# Design review: a nanobody against a contact-dependent growth inhibition immunity protein

## The target and its site

The target is a contact-dependent growth inhibition (CDI) system immunity protein from Burkholderiales, possibly one domain of it. Proteins of this class protect a bacterium from toxins delivered by its neighbors.

Target sequence: MLDFWGGSVMGVHRILRCLFSACLNQDFDLIFGTADDAIRAFFDHGSRDEVLAAIEEIRAIVNMNLQESEAQKLILEDLGSCYYYPADWPSAALWLNHVVGLLGG

The site combines a helical face, including Val62, Ala93, Leu94, Asn97 and His98, with the loop stretch Trp89, Pro90 and Ser91. It offers a large aromatic ring and some greasy surface, bordered by polar side chains and by charged ones such as Asp88 and Arg59. Gly105, the last residue of the chain, lies at one edge.

The binder is a nanobody, a single antibody domain with three variable loops (CDR1 to CDR3). Residues are numbered sequentially along each chain as shown, not by an antibody scheme.

Starting sequence: EVQLVESGGGLVQPGGSLRLSCAASDYTSSIDEAGWYRQAPGKGREFVAAINIVGNTNYADSVKGRFTISRDNSKNTVYLQMNSLRAEDTAVYYCAAVSGGRPPKSYWGQGTQVTVSS

Here is the predicted structure of the unmutated complex.
Amino acid sequence: MLDFWGGSVMGVHRILRCLFSACLNQDFDLIFGTADDAIRAFFDHGSRDEVLAAIEEIRAIVNMNLQESEAQKLILEDLGSCYYYPADWPSAALWLNHVVGLLGG
Amino acid sequence: EVQLVESGGGLVQPGGSLRLSCAASDYTSSIDEAGWYRQAPGKGREFVAAINIVGNTNYADSVKGRFTISRDNSKNTVYLQMNSLRAEDTAVYYCAAVSGGRPPKSYWGQGTQVTVSS
Repeated sequence: MLDFWGGSVMGVHRILRCLFSACLNQDFDLIFGTADDAIRAFFDHGSRDEVLAAIEEIRAIVNMNLQESEAQKLILEDLGSCYYYPADWPSAALWLNHVVGLLGG
Repeated sequence: EVQLVESGGGLVQPGGSLRLSCAASDYTSSIDEAGWYRQAPGKGREFVAAINIVGNTNYADSVKGRFTISRDNSKNTVYLQMNSLRAEDTAVYYCAAVSGGRPPKSYWGQGTQVTVSS
């Protein structure tokens, strides 16, 4: 029951939710210029532990092998990204793997 | 217009190997980010493997240890080495990629059939 209470689900994506909702917020293009620059700002200013945790959370999401509609809901709704990756990327997995590259992984 | 062309599919026995290739038709466009997907009859398209611009890879759990994604930047080509093939690997395999332009442009290939059957 504790795992269902949402602690495991919310805890699994906690760092990534902070990254996406804060750095890819509704004003990310005004603040940072591009989504990539917002992610680079997180890499530059985040602790090493936070960056490594974000990479691990990203890899866990890709390994869920979600259908693209499920991945879009997770990224754009649950994790709060205002960057609309489907306009530029063929899939969540490719965009997320790109984000890992920006984070040094 | 850039197109992705997959090749290397075919019929193979269980336990066998195949190497898939994915190349951009436009040799002036780089493939910065790439991945492989597959779709079996009656199923949705599923992620298989990805490689990013710095060479980091990620794999679906079902193929980890058996499949290897790689790239040859001199040929602007991405590969999927598939070893220890099983019947469950039977699918059309698609390459997807992003070129490094601004904004990034994304592409899907037409697919190549892989059939694992005795």

In the starting model, binder Glu33 hydrogen-bonds to target His98, and binder Phe47 packs on target Val62 and Ala93. Binder Ala50 sits against target Asn97. From CDR3, Ala96, Val98 and Ser106 cover target Pro90, with Val98 and Ser106 also touching target Trp89, while Pro104 rests on target Asp88.

No lab measurement supports any of this: the structures are modelled, and each effect is called from a structure prediction model's interface score. Each trial is compared with the parent sequence, meaning the best design so far.

## Trial 1: Y107A

Tyr107 lies near the end of CDR3 and has no steady contact with the target. The mutation cuts its large aromatic side chain down to a methyl group.

Following Y107A, this binder is predicted to bind the target as strongly as before, and the parent sequence stays as it is. Ala107 has no steady target contact either. The likely reason is that this side chain does little at the interface.

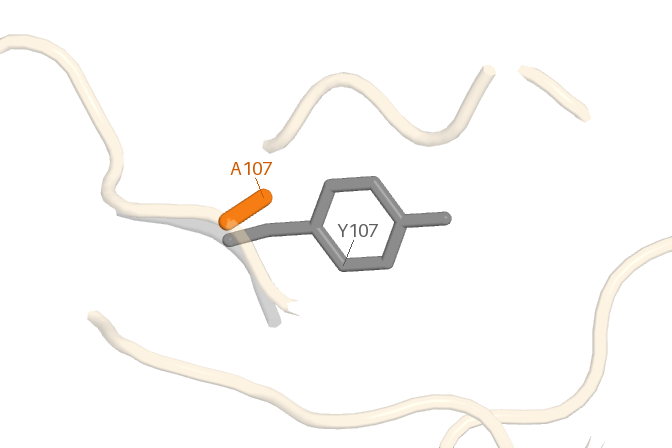
Close-up of Y107A, with the old side chain in gray and the new one in orange; target residues are blue in these views, but none is close enough to be drawn here. Here and below, any dashes link polar atoms that lie close in one sampled model; some don't hold up in repeat predictions, and the text doesn't count them.

## Trial 2: S106G

Ser106, also in CDR3, packs on target Trp89 and Pro90. The mutation removes its side chain altogether.

Given S106G, the model expects improved binding, and Gly106 enters the parent sequence. Gly106 itself makes only slight contact with target Asp88 and Pro90, so the gain does not come from added contact. A plausible inference is that the smaller residue lets CDR3 sit better against the target.

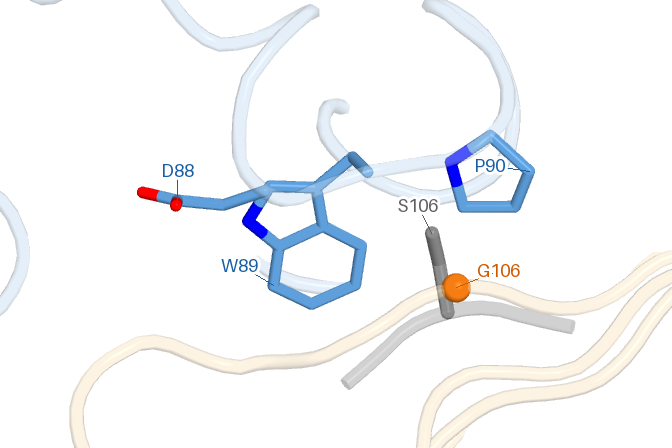
Close-up of S106G beside target Asp88, Trp89 and Pro90.

## Trial 3: A97K/P104Y

Two CDR3 positions change together. Ala97 lightly touches target Pro90 and Leu94, and Pro104 packs on target Asp88 and Trp89. One mutation brings a long, positively charged side chain, the other a bulky aromatic one.

Predicted binding to the target, given A97K/P104Y, drops sharply, and the parent sequence is kept. The model finds no placement it trusts, so there are no new contacts to interpret. Both side chains are much larger than those they replace, and crowding is a fair guess, but the trial cannot say which mutation is responsible.

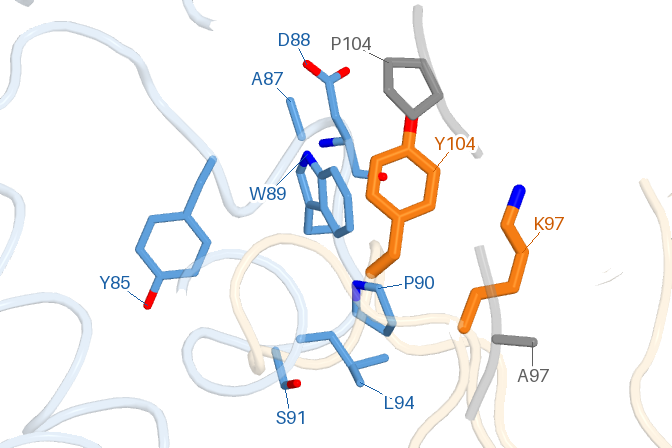
Close-up of A97K/P104Y, laid onto the earlier design's pose, near target Asp88, Trp89, Pro90 and Leu94.

## Trial 4: Y59F/G106L

Tyr59, in CDR2, lightly touches target Asn63, and Gly106 grazes target Asp88 and Pro90. Phe59 loses only a hydroxyl group, while Leu106 puts a branched greasy side chain where there was none.

The predicted effect of Y59F/G106L on binding, judged against the parent sequence, is a large reduction, so neither mutation is carried forward. The binder's position on the target is no longer reliable in the model. Leu106 is the larger change and may be too big for its place, but this pair alone does not prove it.

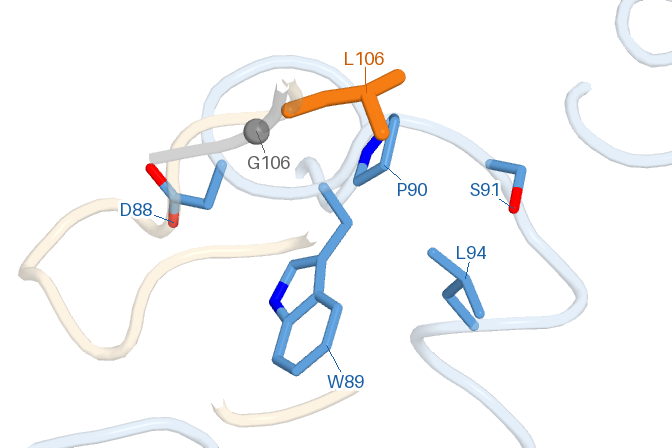
Close-up of G106L, laid onto the earlier design's pose, near target Asp88, Trp89 and Pro90.

## Trial 5: P104V

Pro104 is tested alone, starting from its packing on target Asp88 and Trp89. Valine is also greasy and similar in size, but lacks the rigid ring.

Following P104V, the binder is predicted to bind about as strongly as before, and Pro104 stays. Val104 keeps only a light touch on target Asp88, while binder Tyr37 gains packing on target Leu94. That gain may offset the loss. Position 104 seems to tolerate a modest greasy side chain.

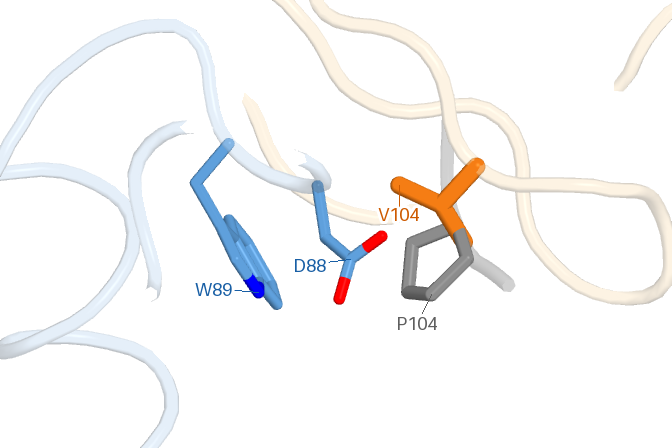
Close-up of P104V beside target Asp88 and Trp89.

## Trial 6: Y59F

This trial isolates one half of an earlier pair. Tyr59 lightly touches target Asn63, and the mutation removes its hydroxyl group.

Given Y59F, the model expects binding to be essentially unaltered, and the parent sequence stands. Phe59 keeps the same light touch on target Asn63, so the hydroxyl appears to matter little. This also makes Leu106 the more likely cause of the drop seen with Y59F/G106L.

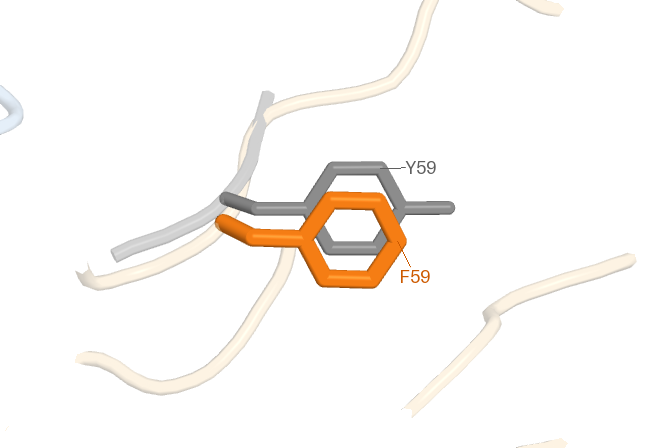
Close-up of Y59F, with no target residue close enough to be drawn.

## Trial 7: Y59K

The same position now exchanges its aromatic ring for a flexible, positively charged chain. As before, Tyr59 starts with only a slight contact with target Asn63.

Predicted binding to the target, given Y59K, stays level, and the parent sequence does not change. Lys59 still just touches target Asn63, and binder Glu46 now packs on target Asn65. With so little contact at stake, position 59 seems indifferent to both aromaticity and charge.

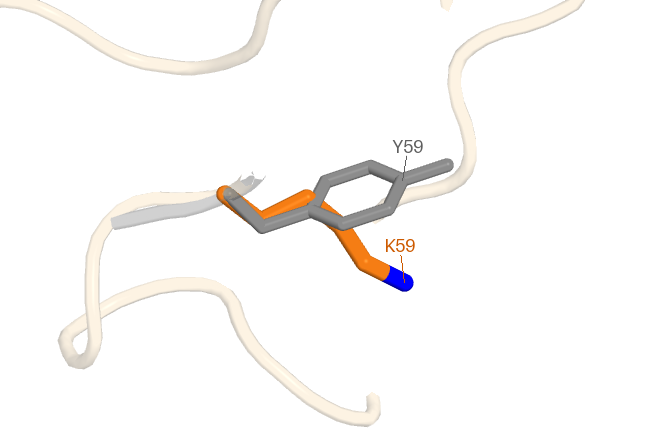
Close-up of Y59K, with no target residue close enough to be drawn.

## Trial 8: I51V

Ile51, in CDR2, makes slight contact with target Asn97. Valine is one carbon shorter and just as greasy.

The predicted effect of I51V on binding, judged against the parent sequence, is neutral, and Ile51 remains. Val51 touches target Asn97 as lightly as before. So small a change in size, with no change in polarity, is plausibly too mild to matter.

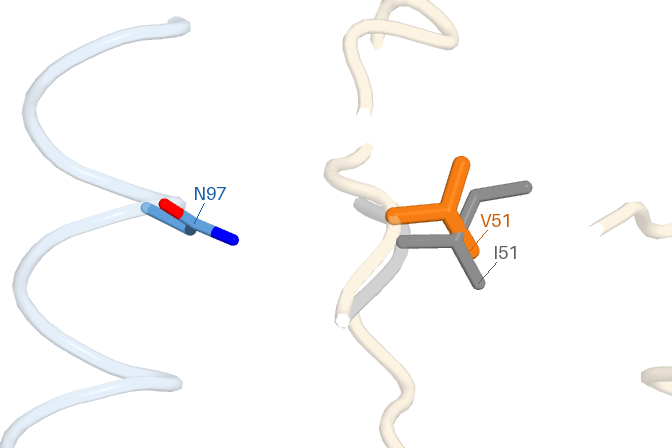
Close-up of I51V beside target Asn97.

## Trial 9: I53S

Ile53, also in CDR2, has no steady contact with the target. The mutation replaces a greasy side chain with a small polar one.

Following I53S, this binder is predicted to bind the target more strongly, and Ser53 joins the parent sequence. Ser53 makes no steady contact itself, but its neighbor Asn52 now packs on target Asn97. The benefit may therefore be indirect, through a small shift in the loop.

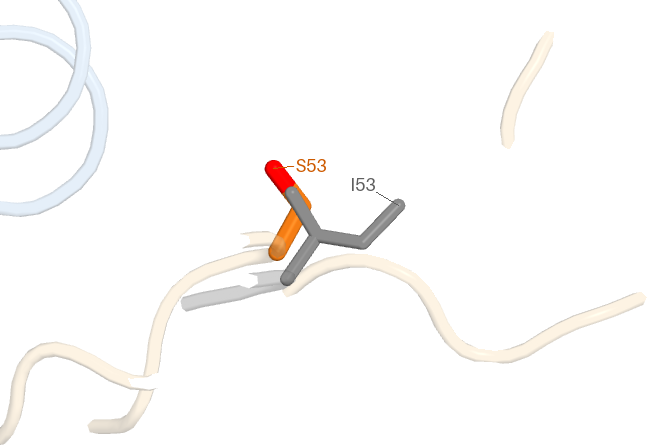
Close-up of I53S, with no target residue close enough to be drawn.

## Trial 10: N56R

Asn56, in CDR2, uses its backbone to hydrogen-bond to target Asn97 and its side chain to hydrogen-bond to the backbone of target Gly105. The mutation introduces a long, positively charged side chain.

Given N56R, the model expects diminished binding, and Asn56 is kept. Arg56 packs on target Gly105 but lies close to target Arg59, which carries the same charge. Binder Asn52 also loses its hydrogen bond to the backbone of target Asn97. Repulsion between the two arginines is the likely reason.

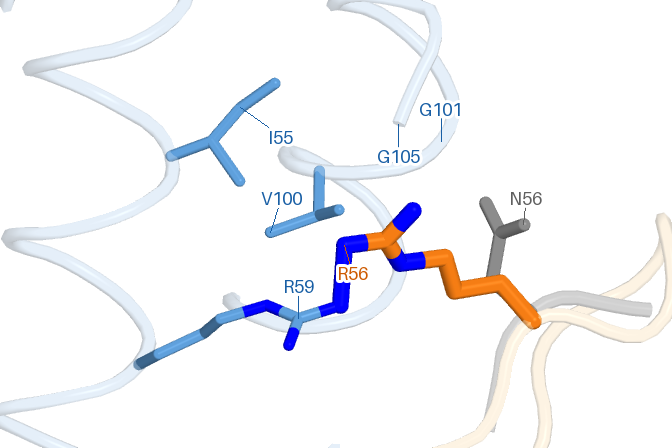
Close-up of N56R near target Arg59, Val100, Gly101 and Gly105.

## Trial 11: N56I/G100L

Position 56 changes again, now to a greasy side chain, together with Gly100 in CDR3. Asn56 starts with the same two hydrogen bonds, to target Asn97 and Gly105, while Gly100 has no steady target contact.

Predicted binding to the target, given N56I/G100L, rises, and both mutations are carried forward. Ile56 keeps the backbone hydrogen bond to target Asn97 and packs on target Val100 and Gly105. Leu100 packs on target Trp89 and His98, and binder Asn58 now packs on target Val62. Added greasy contact is the probable reason, though the two mutations are never separated.

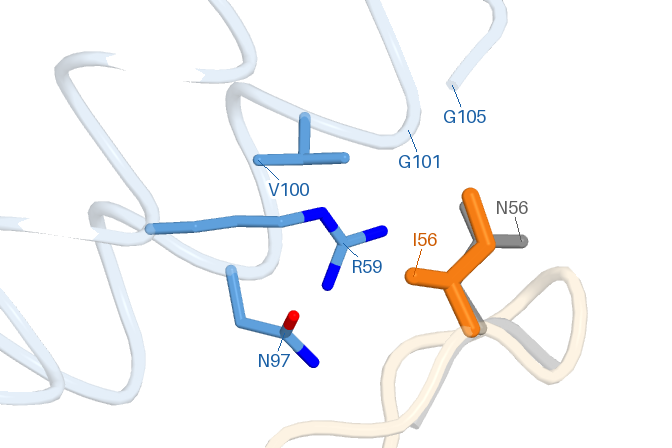
Close-up of N56I near target Arg59, Asn97, Val100 and Gly105.

## Trial 12: S30R

Ser30, in CDR1, has no steady target contact. Arginine there is much longer and positively charged.

The predicted effect of S30R on binding, judged against the parent sequence, is a reduction, and Ser30 stays. Arg30 finds no steady contact of its own, while binder Asn52 loses its packing on target Asn97. The contacts show that loss but not how Arg30 causes it.

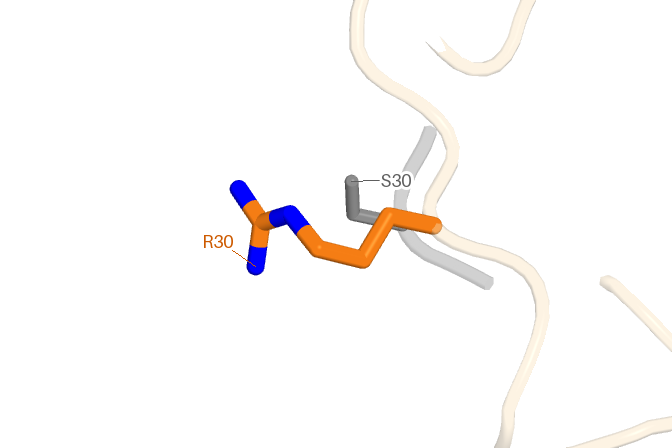
Close-up of S30R, with no target residue close enough to be drawn.

## Trial 13: N52Q

Asn52, in CDR2, hydrogen-bonds through its side chain to the backbone of target Asn97 and packs on the same residue. Glutamine keeps the amide group but is one carbon longer.

Following N52Q, this binder is predicted to bind the target far more weakly, and Asn52 is retained. Gln52 actually adds contacts, with a hydrogen bond to the backbone of target Gly101 and packing on target His98, and binder Asn58 hydrogen-bonds to target Asn97. Elsewhere, Glu33 loses its packing on target Trp89, Tyr37 its packing on target Leu94, and Ile56 its backbone hydrogen bond to target Asn97. The extra length probably disturbs the surrounding fit.

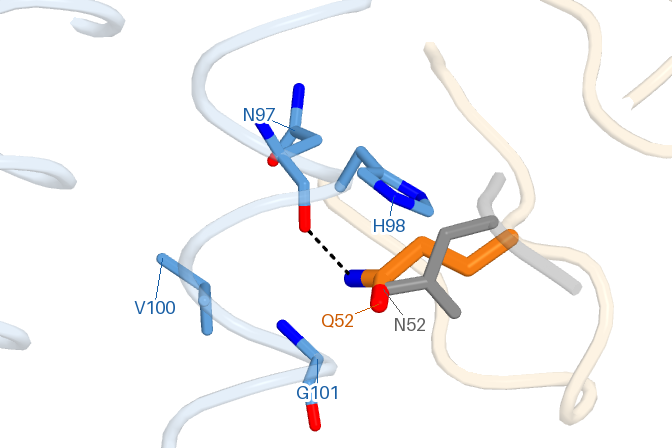
Close-up of N52Q near target Asn97, His98, Val100 and Gly101.

## Trial 14: A34Y

Ala34, in CDR1, lightly touches target Leu94. The mutation replaces a methyl group with a large aromatic side chain.

Given A34Y, the model expects greatly diminished binding, and Ala34 stays. It offers no dependable arrangement of the two proteins. Tyr34 is probably too bulky for a spot that alanine fills.

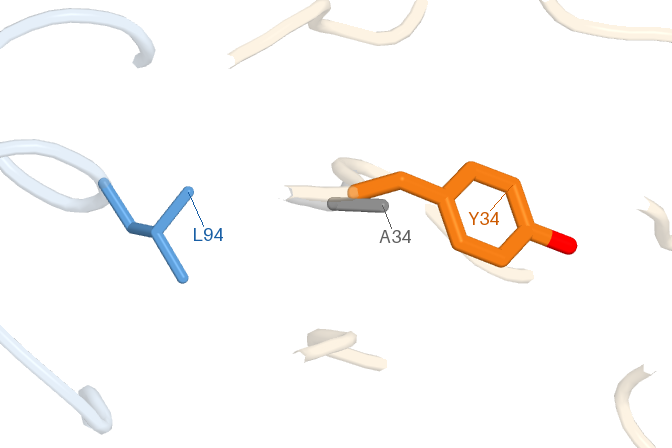
Close-up of A34Y beside target Leu94.

## Trial 15: G106I

Gly106 lightly touches target Asp88 and Pro90. Here a branched greasy side chain is tested at this position by itself.

Predicted binding to the target, given G106I, falls steeply, and Gly106 is kept. The modelled pose is again too uncertain to read. Since Ile106 acts alone here, the result supports the inference that bulk at position 106 is poorly tolerated.

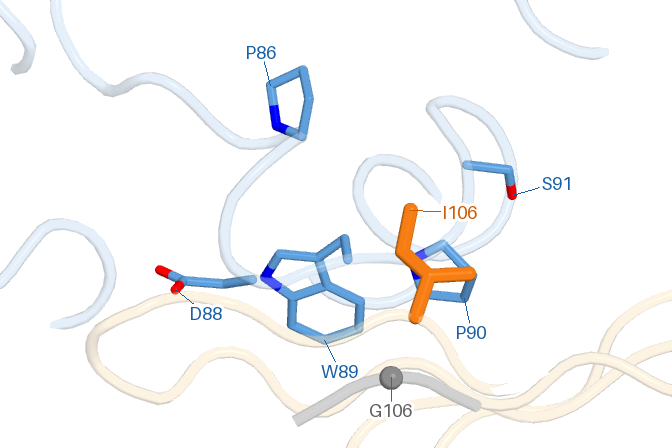
Close-up of G106I, laid onto the earlier design's pose, near target Asp88, Trp89 and Pro90.

## Trial 16: A50S

Ala50, in CDR2, packs on target Asn97. Serine is nearly the same size but adds a polar hydroxyl group.

The predicted effect of A50S on binding, judged against the parent sequence, is a large reduction, and Ala50 remains. The model loses confidence in how the binder sits. Added polarity is a possible cause, but without a trusted pose the contacts cannot explain so large an effect.

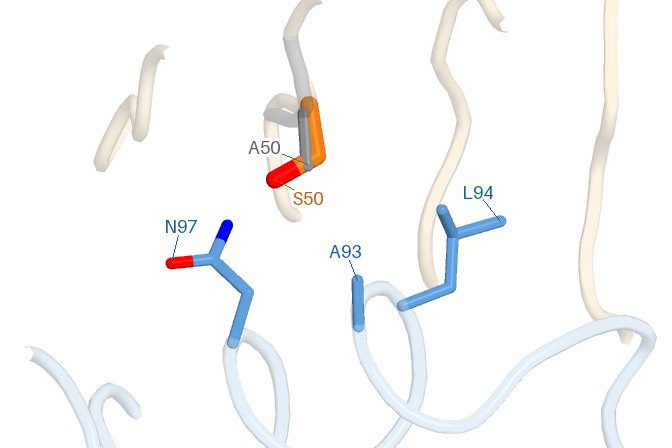
Close-up of A50S, laid onto the earlier design's pose, near target Ala93, Leu94 and Asn97.

## Trial 17: A50L/G106L

Two small residues grow together. Ala50 packs on target Asn97, Gly106 grazes target Asp88 and Pro90, and both become leucine.

Following A50L/G106L, this binder is predicted to bind the target far more weakly, and the parent sequence is unchanged. No convincing interface emerges. Crowding is the likely reason. Leu106 was already suspect, so how much Leu50 contributes stays open.

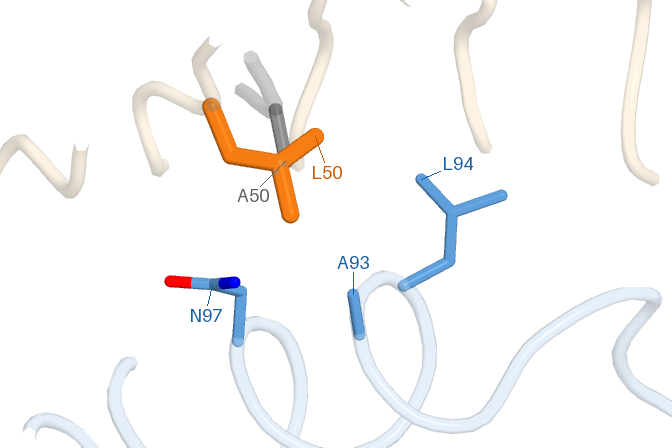
Close-up of A50L near target Ala93, Leu94 and Asn97.

## Trial 18: S99R

Ser99, in CDR3, has no steady contact with the target. The mutation gives it a long, positively charged side chain.

Given S99R, the model expects improved binding, and Arg99 enters the parent sequence. Arg99 makes no steady target contact either, so the contacts do not explain the gain.

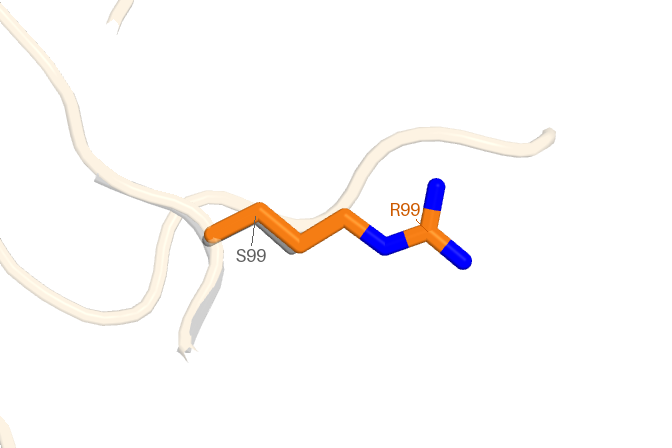
Close-up of S99R, with no target residue close enough to be drawn.

## The final design

The overall best design carries S106G, I53S, N56I, G100L and S99R. Its binding is predicted to be far stronger than that of the starting design, and its modelled interface is confident.

Final sequence: EVQLVESGGGLVQPGGSLRLSCAASDYTSSIDEAGWYRQAPGKGREFVAAINSVGITNYADSVKGRFTISRDNSKNTVYLQMNSLRAEDTAVYYCAAVRLGRPPKGYWGQGTQVTVSS

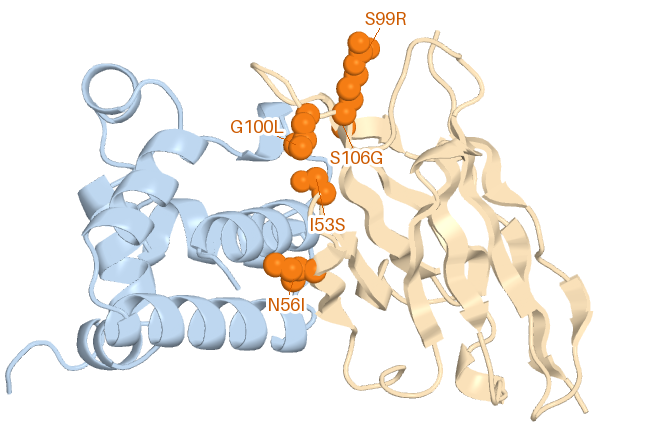
The whole final complex, with the target in pale blue, the binder in pale orange, and the side chains that differ from the start as orange spheres.

## What this target wants from a binder

The predictions favor a greasy CDR3 surface over target Trp89 and Pro90. Ala96, Val98 and Pro104 supply it throughout, and Leu100 extends it to Trp89 and His98. At position 104, proline and valine score alike, while tyrosine fails only in company with Lys97, so its own effect is unknown.

Around target Asn97, the predictions favor a close, exact fit. Asn52 suits its place, and the longer glutamine does not. Ala50 is best left alone: serine fails there, and leucine fails alongside Leu106. At position 56, a greasy isoleucine looks suitable next to target Val100 and Gly105, though it was tested only together with Leu100. Arginine there is best avoided, because target Arg59 is close by.

Small residues matter where space seems short. Position 106 favors glycine over serine, and larger greasy side chains there go with large predicted losses. Position 34 favors alanine over tyrosine. In the framework, Phe47 on target Val62 and Ala93 and Tyr37 on target Ser91 and Leu94 are contacts worth keeping, as is Glu33 in CDR1 with its hydrogen bond to target His98, although none of the three was varied.

Positions 51, 59 and 107 tolerate the changes tried and offer little leverage. Positions without steady contact can still count: Ser53 and Arg99 are favored, while Arg30 is not. Positive charge therefore has to be judged position by position.